# A helical minibinder on a cadherin domain of mouse Cadherin-13

The binder covers a largely hydrophobic stretch of β-strands on a cadherin domain of mouse Cadherin-13. Along its border lie a lysine, the start of the domain's chain, and a loop that offers both nonpolar rings and hydrogen-bonding groups.

Target sequence: YPDPMMVTKQENISVGSVLLTVNATDPDSLQHQTIRYSIYKDPAGWLSINPINGTVDTTAVLDRESPFVHNSVYTALFLAIDSGNPPATGTGTLLITLEDINDNAPVI

The starting design is a 68-residue minibinder that meets this surface with two helices.

Starting sequence: QSRREKEDEELEEIIRTNEEILPALEAIVPRAGGKTRKKIRKIIKAQKKSIKKLKKKLKKRKKKRRSN

The predicted pose of the binder on its target:
Amino acid sequence: YPDPMMVTKQENISVGSVLLTVNATDPDSLQHQTIRYSIYKDPAGWLSINPINGTVDTTAVLDRESPFVHNSVYTALFLAIDSGNPPATGTGTLLITLEDINDNAPVI
Amino acid sequence: QSRREKEDEELEEIIRTNEEILPALEAIVPRAGGKTRKKIRKIIKAQKKSIKKLKKKLKKRKKKRRSN
Repeated sequence: YPDPMMVTKQENISVGSVLLTVNATDPDSLQHQTIRYSIYKDPAGWLSINPINGTVDTTAVLDRESPFVHNSVYTALFLAIDSGNPPATGTGTLLITLEDINDNAPVI
Repeated sequence: QSRREKEDEELEEIIRTNEEILPALEAIVPRAGGKTRKKIRKIIKAQKKSIKKLKKKLKKRKKKRRSN
């Protein structure tokens, strides 16, 4: 299994916000291989991934109180499938740390 | 009644989906650097604890429903 992709975001970010771009690094630049990405496990249904460039965006408001968030982290899995011969499929892990909103302290 | 069955099905889905994530997290642990490994172990521990709690909740809800 490859190393996890990790990002920290506030839970109130707008729907459609970009969280990160995943990268199935190919250290062997043979044949200009094409990588296709897809969501594999997204327990809360919060994410979408661009199949061409690996950009992950939100499709719902993120919520630290969700039963799918553990230790303030939402975990999802994606697939990266190359166009090699034979084709290889890798599973990547996304760890999204959700921060609470700390700027809404009471005013005077 | 149908609302209770729907709620039980939702709880079962949460449990199943959380269980499906665990193998991926556990597979990362031996390859992770020290700081990342420690973080992932905390996530695994919290997730296992949550699954166990939800399974107990579901078992109690099913028992109560059957006791009529």

All structures and binding changes described here are computational predictions, not experimental observations. Each trial makes replacements in the binder and is compared with the best design so far, initially the starting design.

## The hydrophobic strands and their borders

Trial 1 combines Ile43Tyr and Ser50Pro, which, from what the model says, likely diminish binding greatly. In helix 2, Ile43 originally rests on target Val73 and Leu95, while Ser50 only grazes target His70. The variant cannot be placed reliably, so its contacts are unknown. Tyrosine may crowd the site, and proline, which lacks a backbone amide hydrogen, may disrupt the helix.

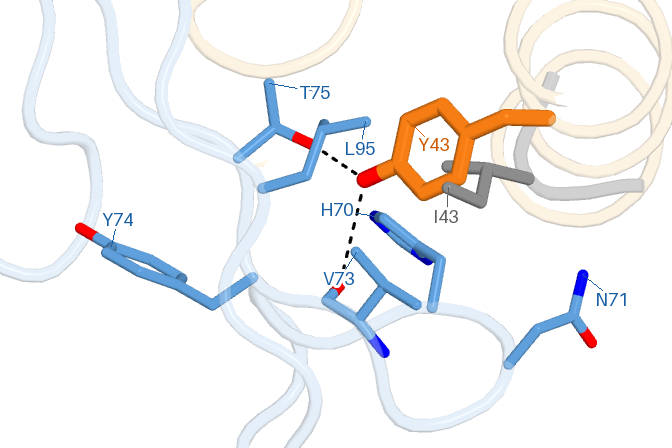
Ile43Tyr near target His70, Val73 and Leu95, with the old side chain in gray, the new one in orange and target residues in blue. Each close-up shows one of several predicted models, with close polar atoms joined by dashes; the text follows the consensus of the predictions, so the two can differ.

Trial 2 introduces Ile40Met and Ile43Ala, after which the predicted affinity is much lower. Both helix 2 isoleucines lie against target Leu95 beforehand, and no dependable arrangement emerges without them. A flexible methionine beside a very short alanine may cover this hydrophobic patch poorly.

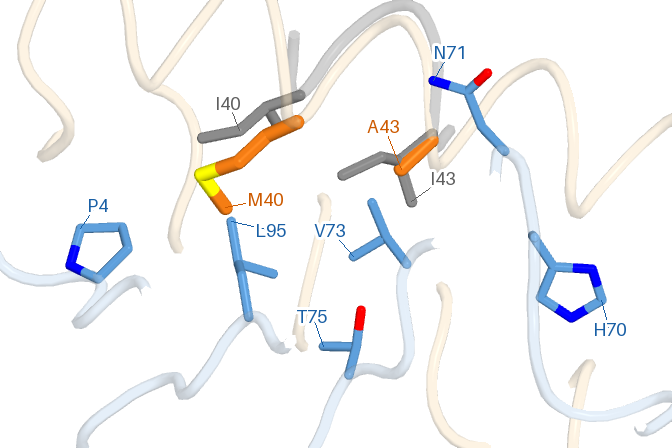
Ile40Met and Ile43Ala with target Pro4, Val73, Thr75 and Leu95.

In trial 3, Ile14Trp with Arg31Val is predicted to reduce affinity sharply compared with the best design so far. In helix 1, Ile14 originally contacts target Pro67 and Phe68, and Arg31 hydrogen-bonds to the backbone of target Tyr1. The variant's position is uncertain. The bulky indole may fit the loop badly, and a valine side chain cannot donate a hydrogen bond.

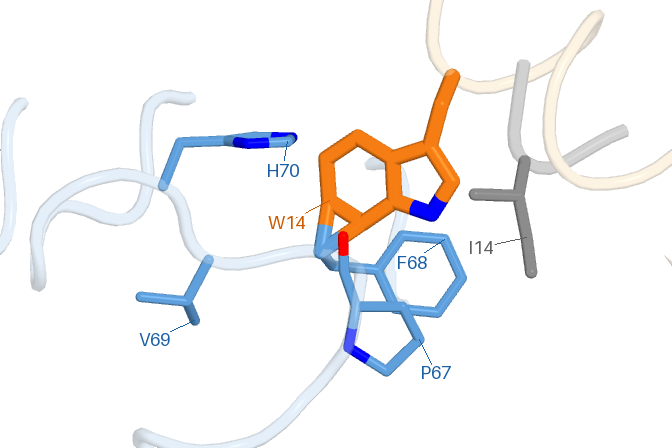
Ile14Trp beside target Pro67, Phe68, Val69 and His70.

## Target Lys41 and the His70 loop

Trial 4 pairs Glu20Gln with Ala46Leu, and as far as modelled binding goes, the pair is detrimental. The salt bridge from Glu20 in helix 1 to target Lys41 gives way to a hydrogen bond and packing with the same lysine. In helix 2, Leu46 meets target Asn71 where alanine met His70, and binder Lys42 also reaches Asn71. These new contacts may not compensate for the lost charge pair.

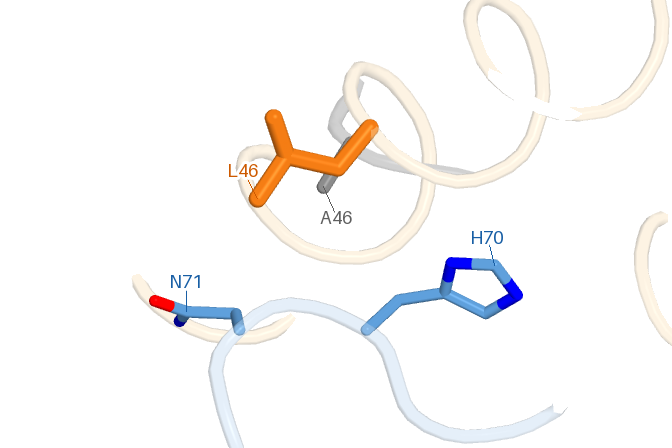
Ala46Leu beside target His70 and Asn71.

Trial 5 tests Glu20Leu and Ile43Met, which the model indicates likely weaken binding considerably. Leu20 scarcely reaches target Lys41, whereas Met43 retains the isoleucine's contacts with target Val73 and Leu95. The missing salt bridge is the more evident explanation, although methionine's flexibility may carry a cost too.

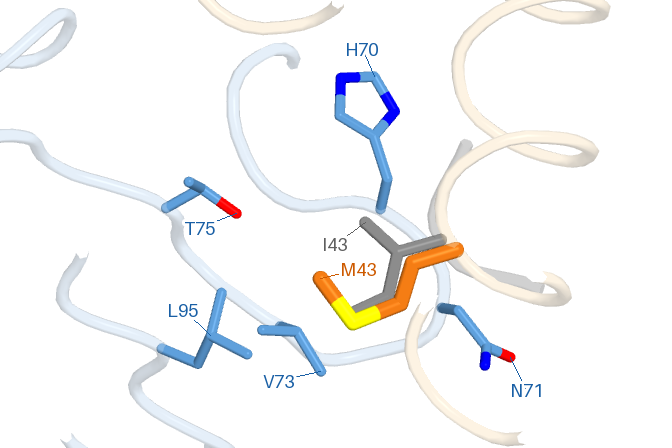
Ile43Met with target His70, Val73, Thr75 and Leu95.

After Ile21Met and Ile43His in trial 6, the computed affinity is about the same. Met21 in helix 1 keeps the contacts with target Lys41, Pro43, Thr75 and Leu77, and adds Ala76. His43 leaves target Leu95, lies against His70 and Val73, and hydrogen-bonds to Thr75 and the His70 backbone. Binder Lys39 also gains contact with target Met6. These gains may offset the lost hydrophobic contact. Neither replacement is carried forward.

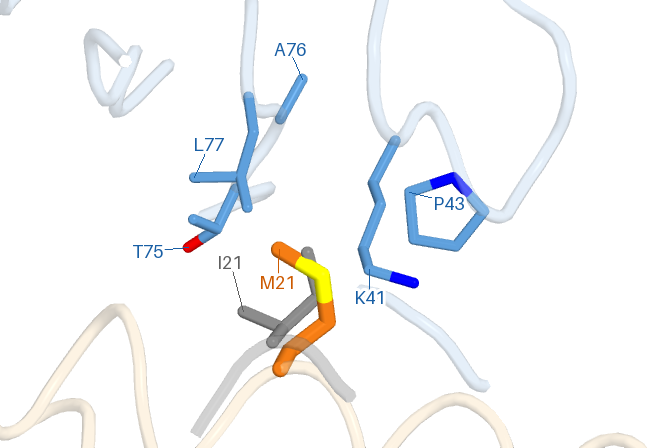
Ile21Met among target Lys41, Pro43, Thr75, Ala76 and Leu77.

## The contact face of helix 1

In trial 7, Leu25Lys with Arg31Glu is predicted to reduce affinity greatly relative to the starting design. Leu25 normally covers target Thr75, and Arg31 bonds to the backbone of target Tyr1. The model finds no convincing placement for the variant. Lysine may bury an unpaired charge, while glutamate could be repelled by target Asp3.

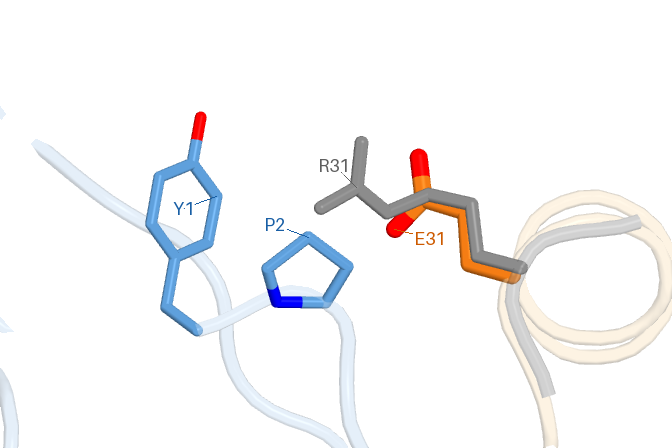
Arg31Glu beside target Tyr1 and Pro2.

Trial 8 couples Arg31Glu with Ala46Lys, a combination that is strongly detrimental to predicted binding. It removes the arginine bonded to target Tyr1 and puts a long, charged side chain where alanine sits against target His70. The new contacts cannot be assigned. Two large losses sharing Arg31Glu cast suspicion on the charge reversal, though neither isolates it.

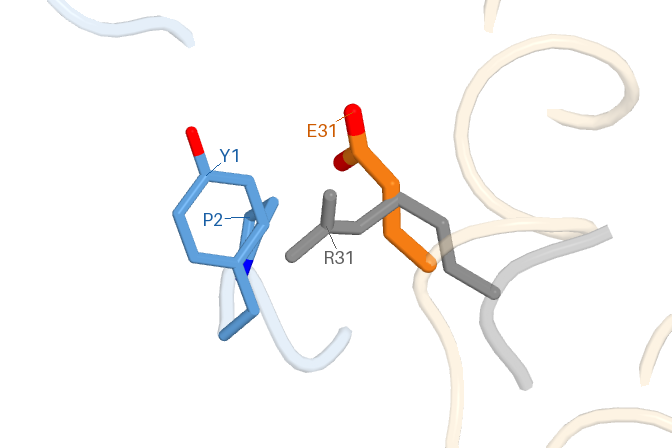
Target Tyr1 and Pro2 with the binder's Arg31Glu replacement.

Trial 9 introduces Asn18Ala and Glu20Gln, which according to the model likely diminish binding. Asn18 hydrogen-bonds to target His70 and the backbone of Pro67, whereas Ala18 makes no persistent contact. Gln20 again touches and hydrogen-bonds to target Lys41 without forming a salt bridge. Weakening both polar anchors plausibly explains the decline.

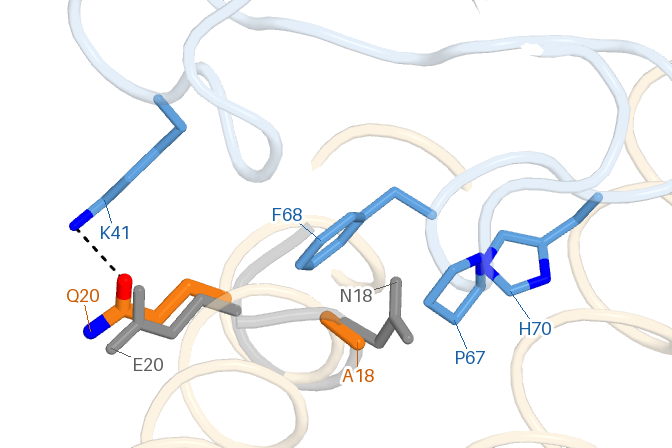
Asn18Ala and Glu20Gln with target Lys41, Pro67, Phe68 and His70.

## Around target Met6, Phe68 and His70

After Thr36Val and Ile43Thr in trial 10, the predicted affinity is higher. In helix 2, Thr36 only skims target Pro4 and Met6, but the similarly sized, nonpolar valine settles against Met6. Thr43 gives up target Leu95, keeps Val73, and adds contact with His70 and a hydrogen bond to Asn71. Binder Lys39 and Lys42 also gain packing against target Thr97 and Asn71, respectively. Threonine's methyl and hydroxyl groups may suit the boundary between hydrophobic strand and polar loop. Both replacements are carried forward.

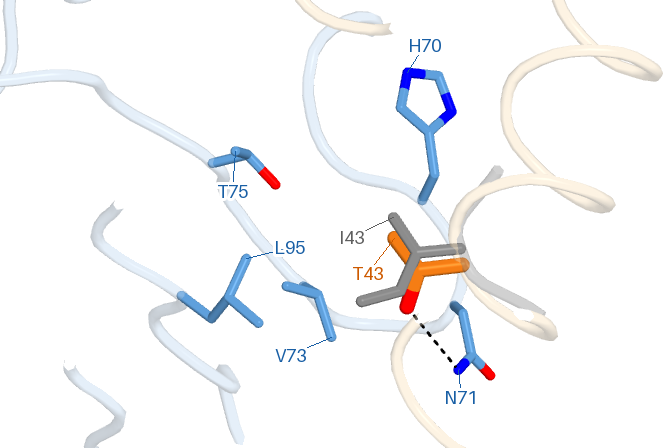
Ile43Thr with target His70, Asn71, Val73 and Leu95.

In trial 11, Thr17Ile with Gln47Asn is predicted to enhance affinity over the best design so far. Ile17 in helix 1 touches target Pro43 and Phe68, as threonine does, and Asn47 in helix 2 keeps glutamine's contact with target His70. Binder Ile21 loses its contact with target Lys41. The contacts alone do not explain the gain, although isoleucine may better match the two nonpolar rings. Both replacements are retained alongside those of trial 10.

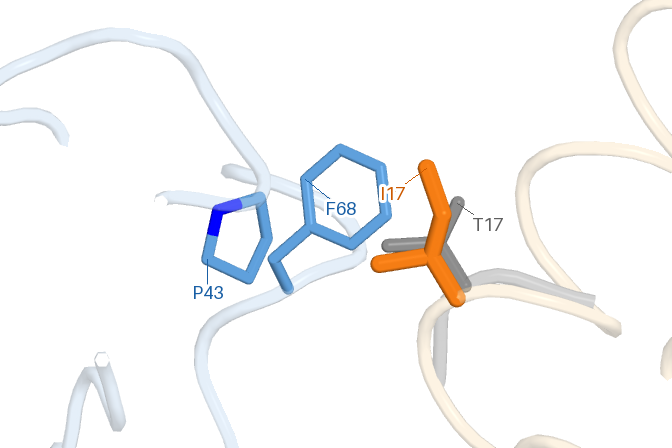
Thr17Ile beside target Pro43 and Phe68.

Trial 12 adds Ala24Trp and Asn47Pro, and in terms of computed binding the pair is highly detrimental. Ala24 in helix 1 lies against target Leu77, and Asn47 against target His70, but the variant has no well-defined binding mode. Tryptophan may not fit the space alanine occupies, and proline may distort helix 2.

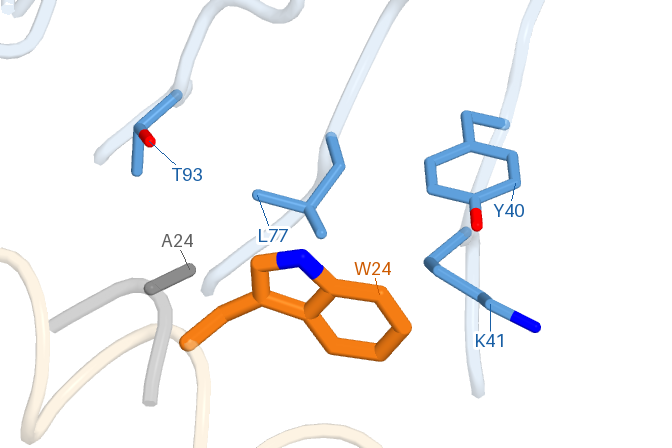
Ala24Trp among target Tyr40, Lys41, Leu77 and Thr93.

## The polar rim and the Leu95 patch

Trial 13 tests Arg31Lys and Lys48Arg, which from what the model says likely have little effect on binding. In the best design so far, Arg31 leans on target Tyr1, whereas Lys31 merely brushes target Pro2 and Asp3. Position 48 in helix 2 has no lasting target contact with either side chain. The Tyr1 contact thus appears dispensable when the positive charge is preserved. Neither replacement is kept.

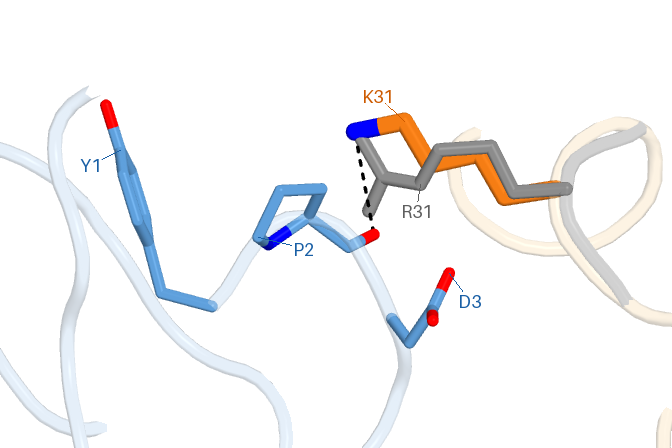
Arg31Lys near target Tyr1, Pro2 and Asp3.

After Lys42Met and Thr43Lys in trial 14, the modelled affinity is far lower. Beforehand, Lys42 touches target Asn71, and Thr43 hydrogen-bonds to it while resting on target His70 and Val73. The variant's placement is unreliable. Lysine at position 43 may be too long, and its charge too costly to bury, while the effect of Met42 cannot be separated.

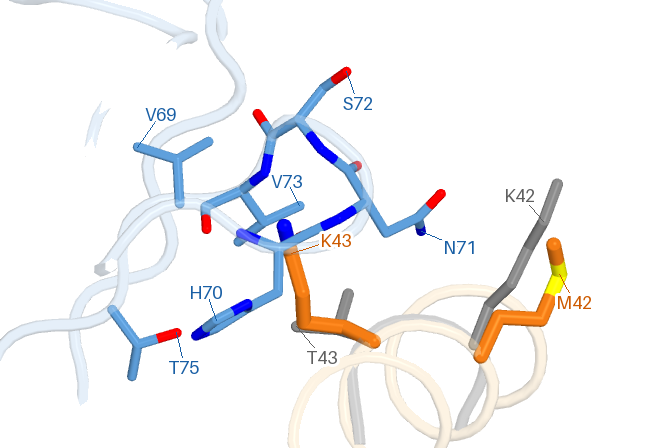
Lys42Met and Thr43Lys, overlaid on the earlier design's pose, near target His70, Asn71 and Val73.

In trial 15, Glu20His with Asn47Asp is predicted to reduce affinity substantially. The original residues form the salt bridge to target Lys41 and a contact with target His70, and the variant yields no trustworthy complex. A mostly neutral histidine is unlikely to replace glutamate as the lysine's partner, and aspartate may add an unfavorable charge beside the loop.

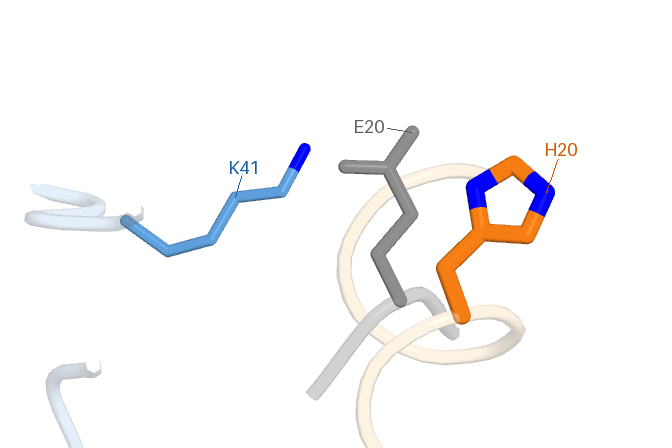
Glu20His, overlaid on the earlier design's pose, with target Lys41.

Trial 16 combines Glu20Tyr and Arg31Ile, which are detrimental as far as predicted binding goes. Tyr20 lies against target Tyr40 and Lys41 and hydrogen-bonds to Tyr40, but the salt bridge is gone. Ile31 loses target Tyr1 and makes only glancing contact with Pro2 and Asp3. The tyrosine's new interactions seem insufficient to make up for removing both charged side chains.

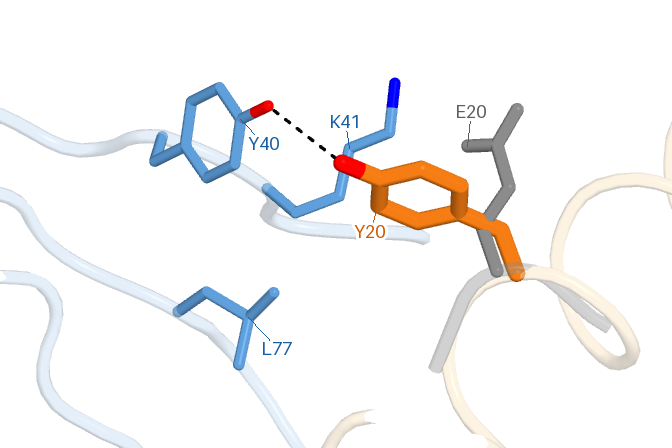
Glu20Tyr with target Tyr40, Lys41 and Leu77.

Trial 17 introduces Ile40Lys and Asn47Met, which the model suggests likely diminish binding severely. Ile40 covers target Leu95 and Asn47 adjoins target His70, but where the variant sits is unresolved. Placing a charge against the hydrophobic leucine is a plausible cause, although the longer methionine may contribute.

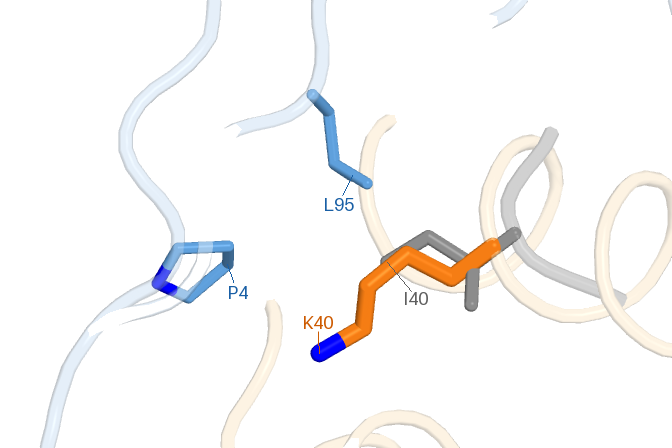
Ile40Lys near target Pro4 and Leu95.

## The assembled interface

The best design overall is that of trial 11. It carries Thr17Ile, Thr36Val, Ile43Thr and Gln47Asn, and is predicted to bind better than the starting design, with a confidently modelled interface.

Final sequence: QSRREKEDEELEEIIRINEEILPALEAIVPRAGGKVRKKIRKTIKANKKSIKKLKKKLKKRKKKRRSN

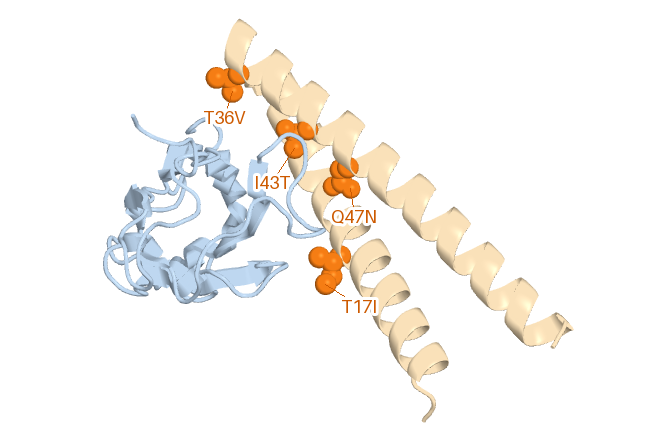
The final complex, with the target in pale blue, the binder in pale orange and the side chains that differ from the start as orange spheres.

Because every trial changes two residues, preferences at single positions are inferences. The predictions favor a nonpolar face built from small and medium aliphatic side chains. In helix 1, Ile14 and Ile17 together cover target Pro43, Pro67 and Phe68. Binder Ile21, Ala24 and Leu25 lie over target Thr75 and Leu77, and binder Ile28 meets target Pro4 and Thr93. In helix 2, Val36 and Ile40 meet target Met6 and Leu95, respectively.

Around this face, the predictions favor specific polar partners: binder Glu20 for target Lys41, Asn18 for His70 and the Pro67 backbone, and Lys39 for Thr97. Every variant lacking Glu20 has lower predicted affinity. Binder position 43 appears to suit an uncharged side chain that both touches target Val73 and hydrogen-bonds to the loop, as threonine does in an improved variant and histidine in a neutral one. Binder Lys42, Ala46 and Asn47 complete the loop contact, and position 31 fares best with arginine or lysine.

The predictions argue against proline within helix 2, tryptophan at binder positions 14 and 24, lysine at positions 25, 40 and 43, and a negative charge at position 31.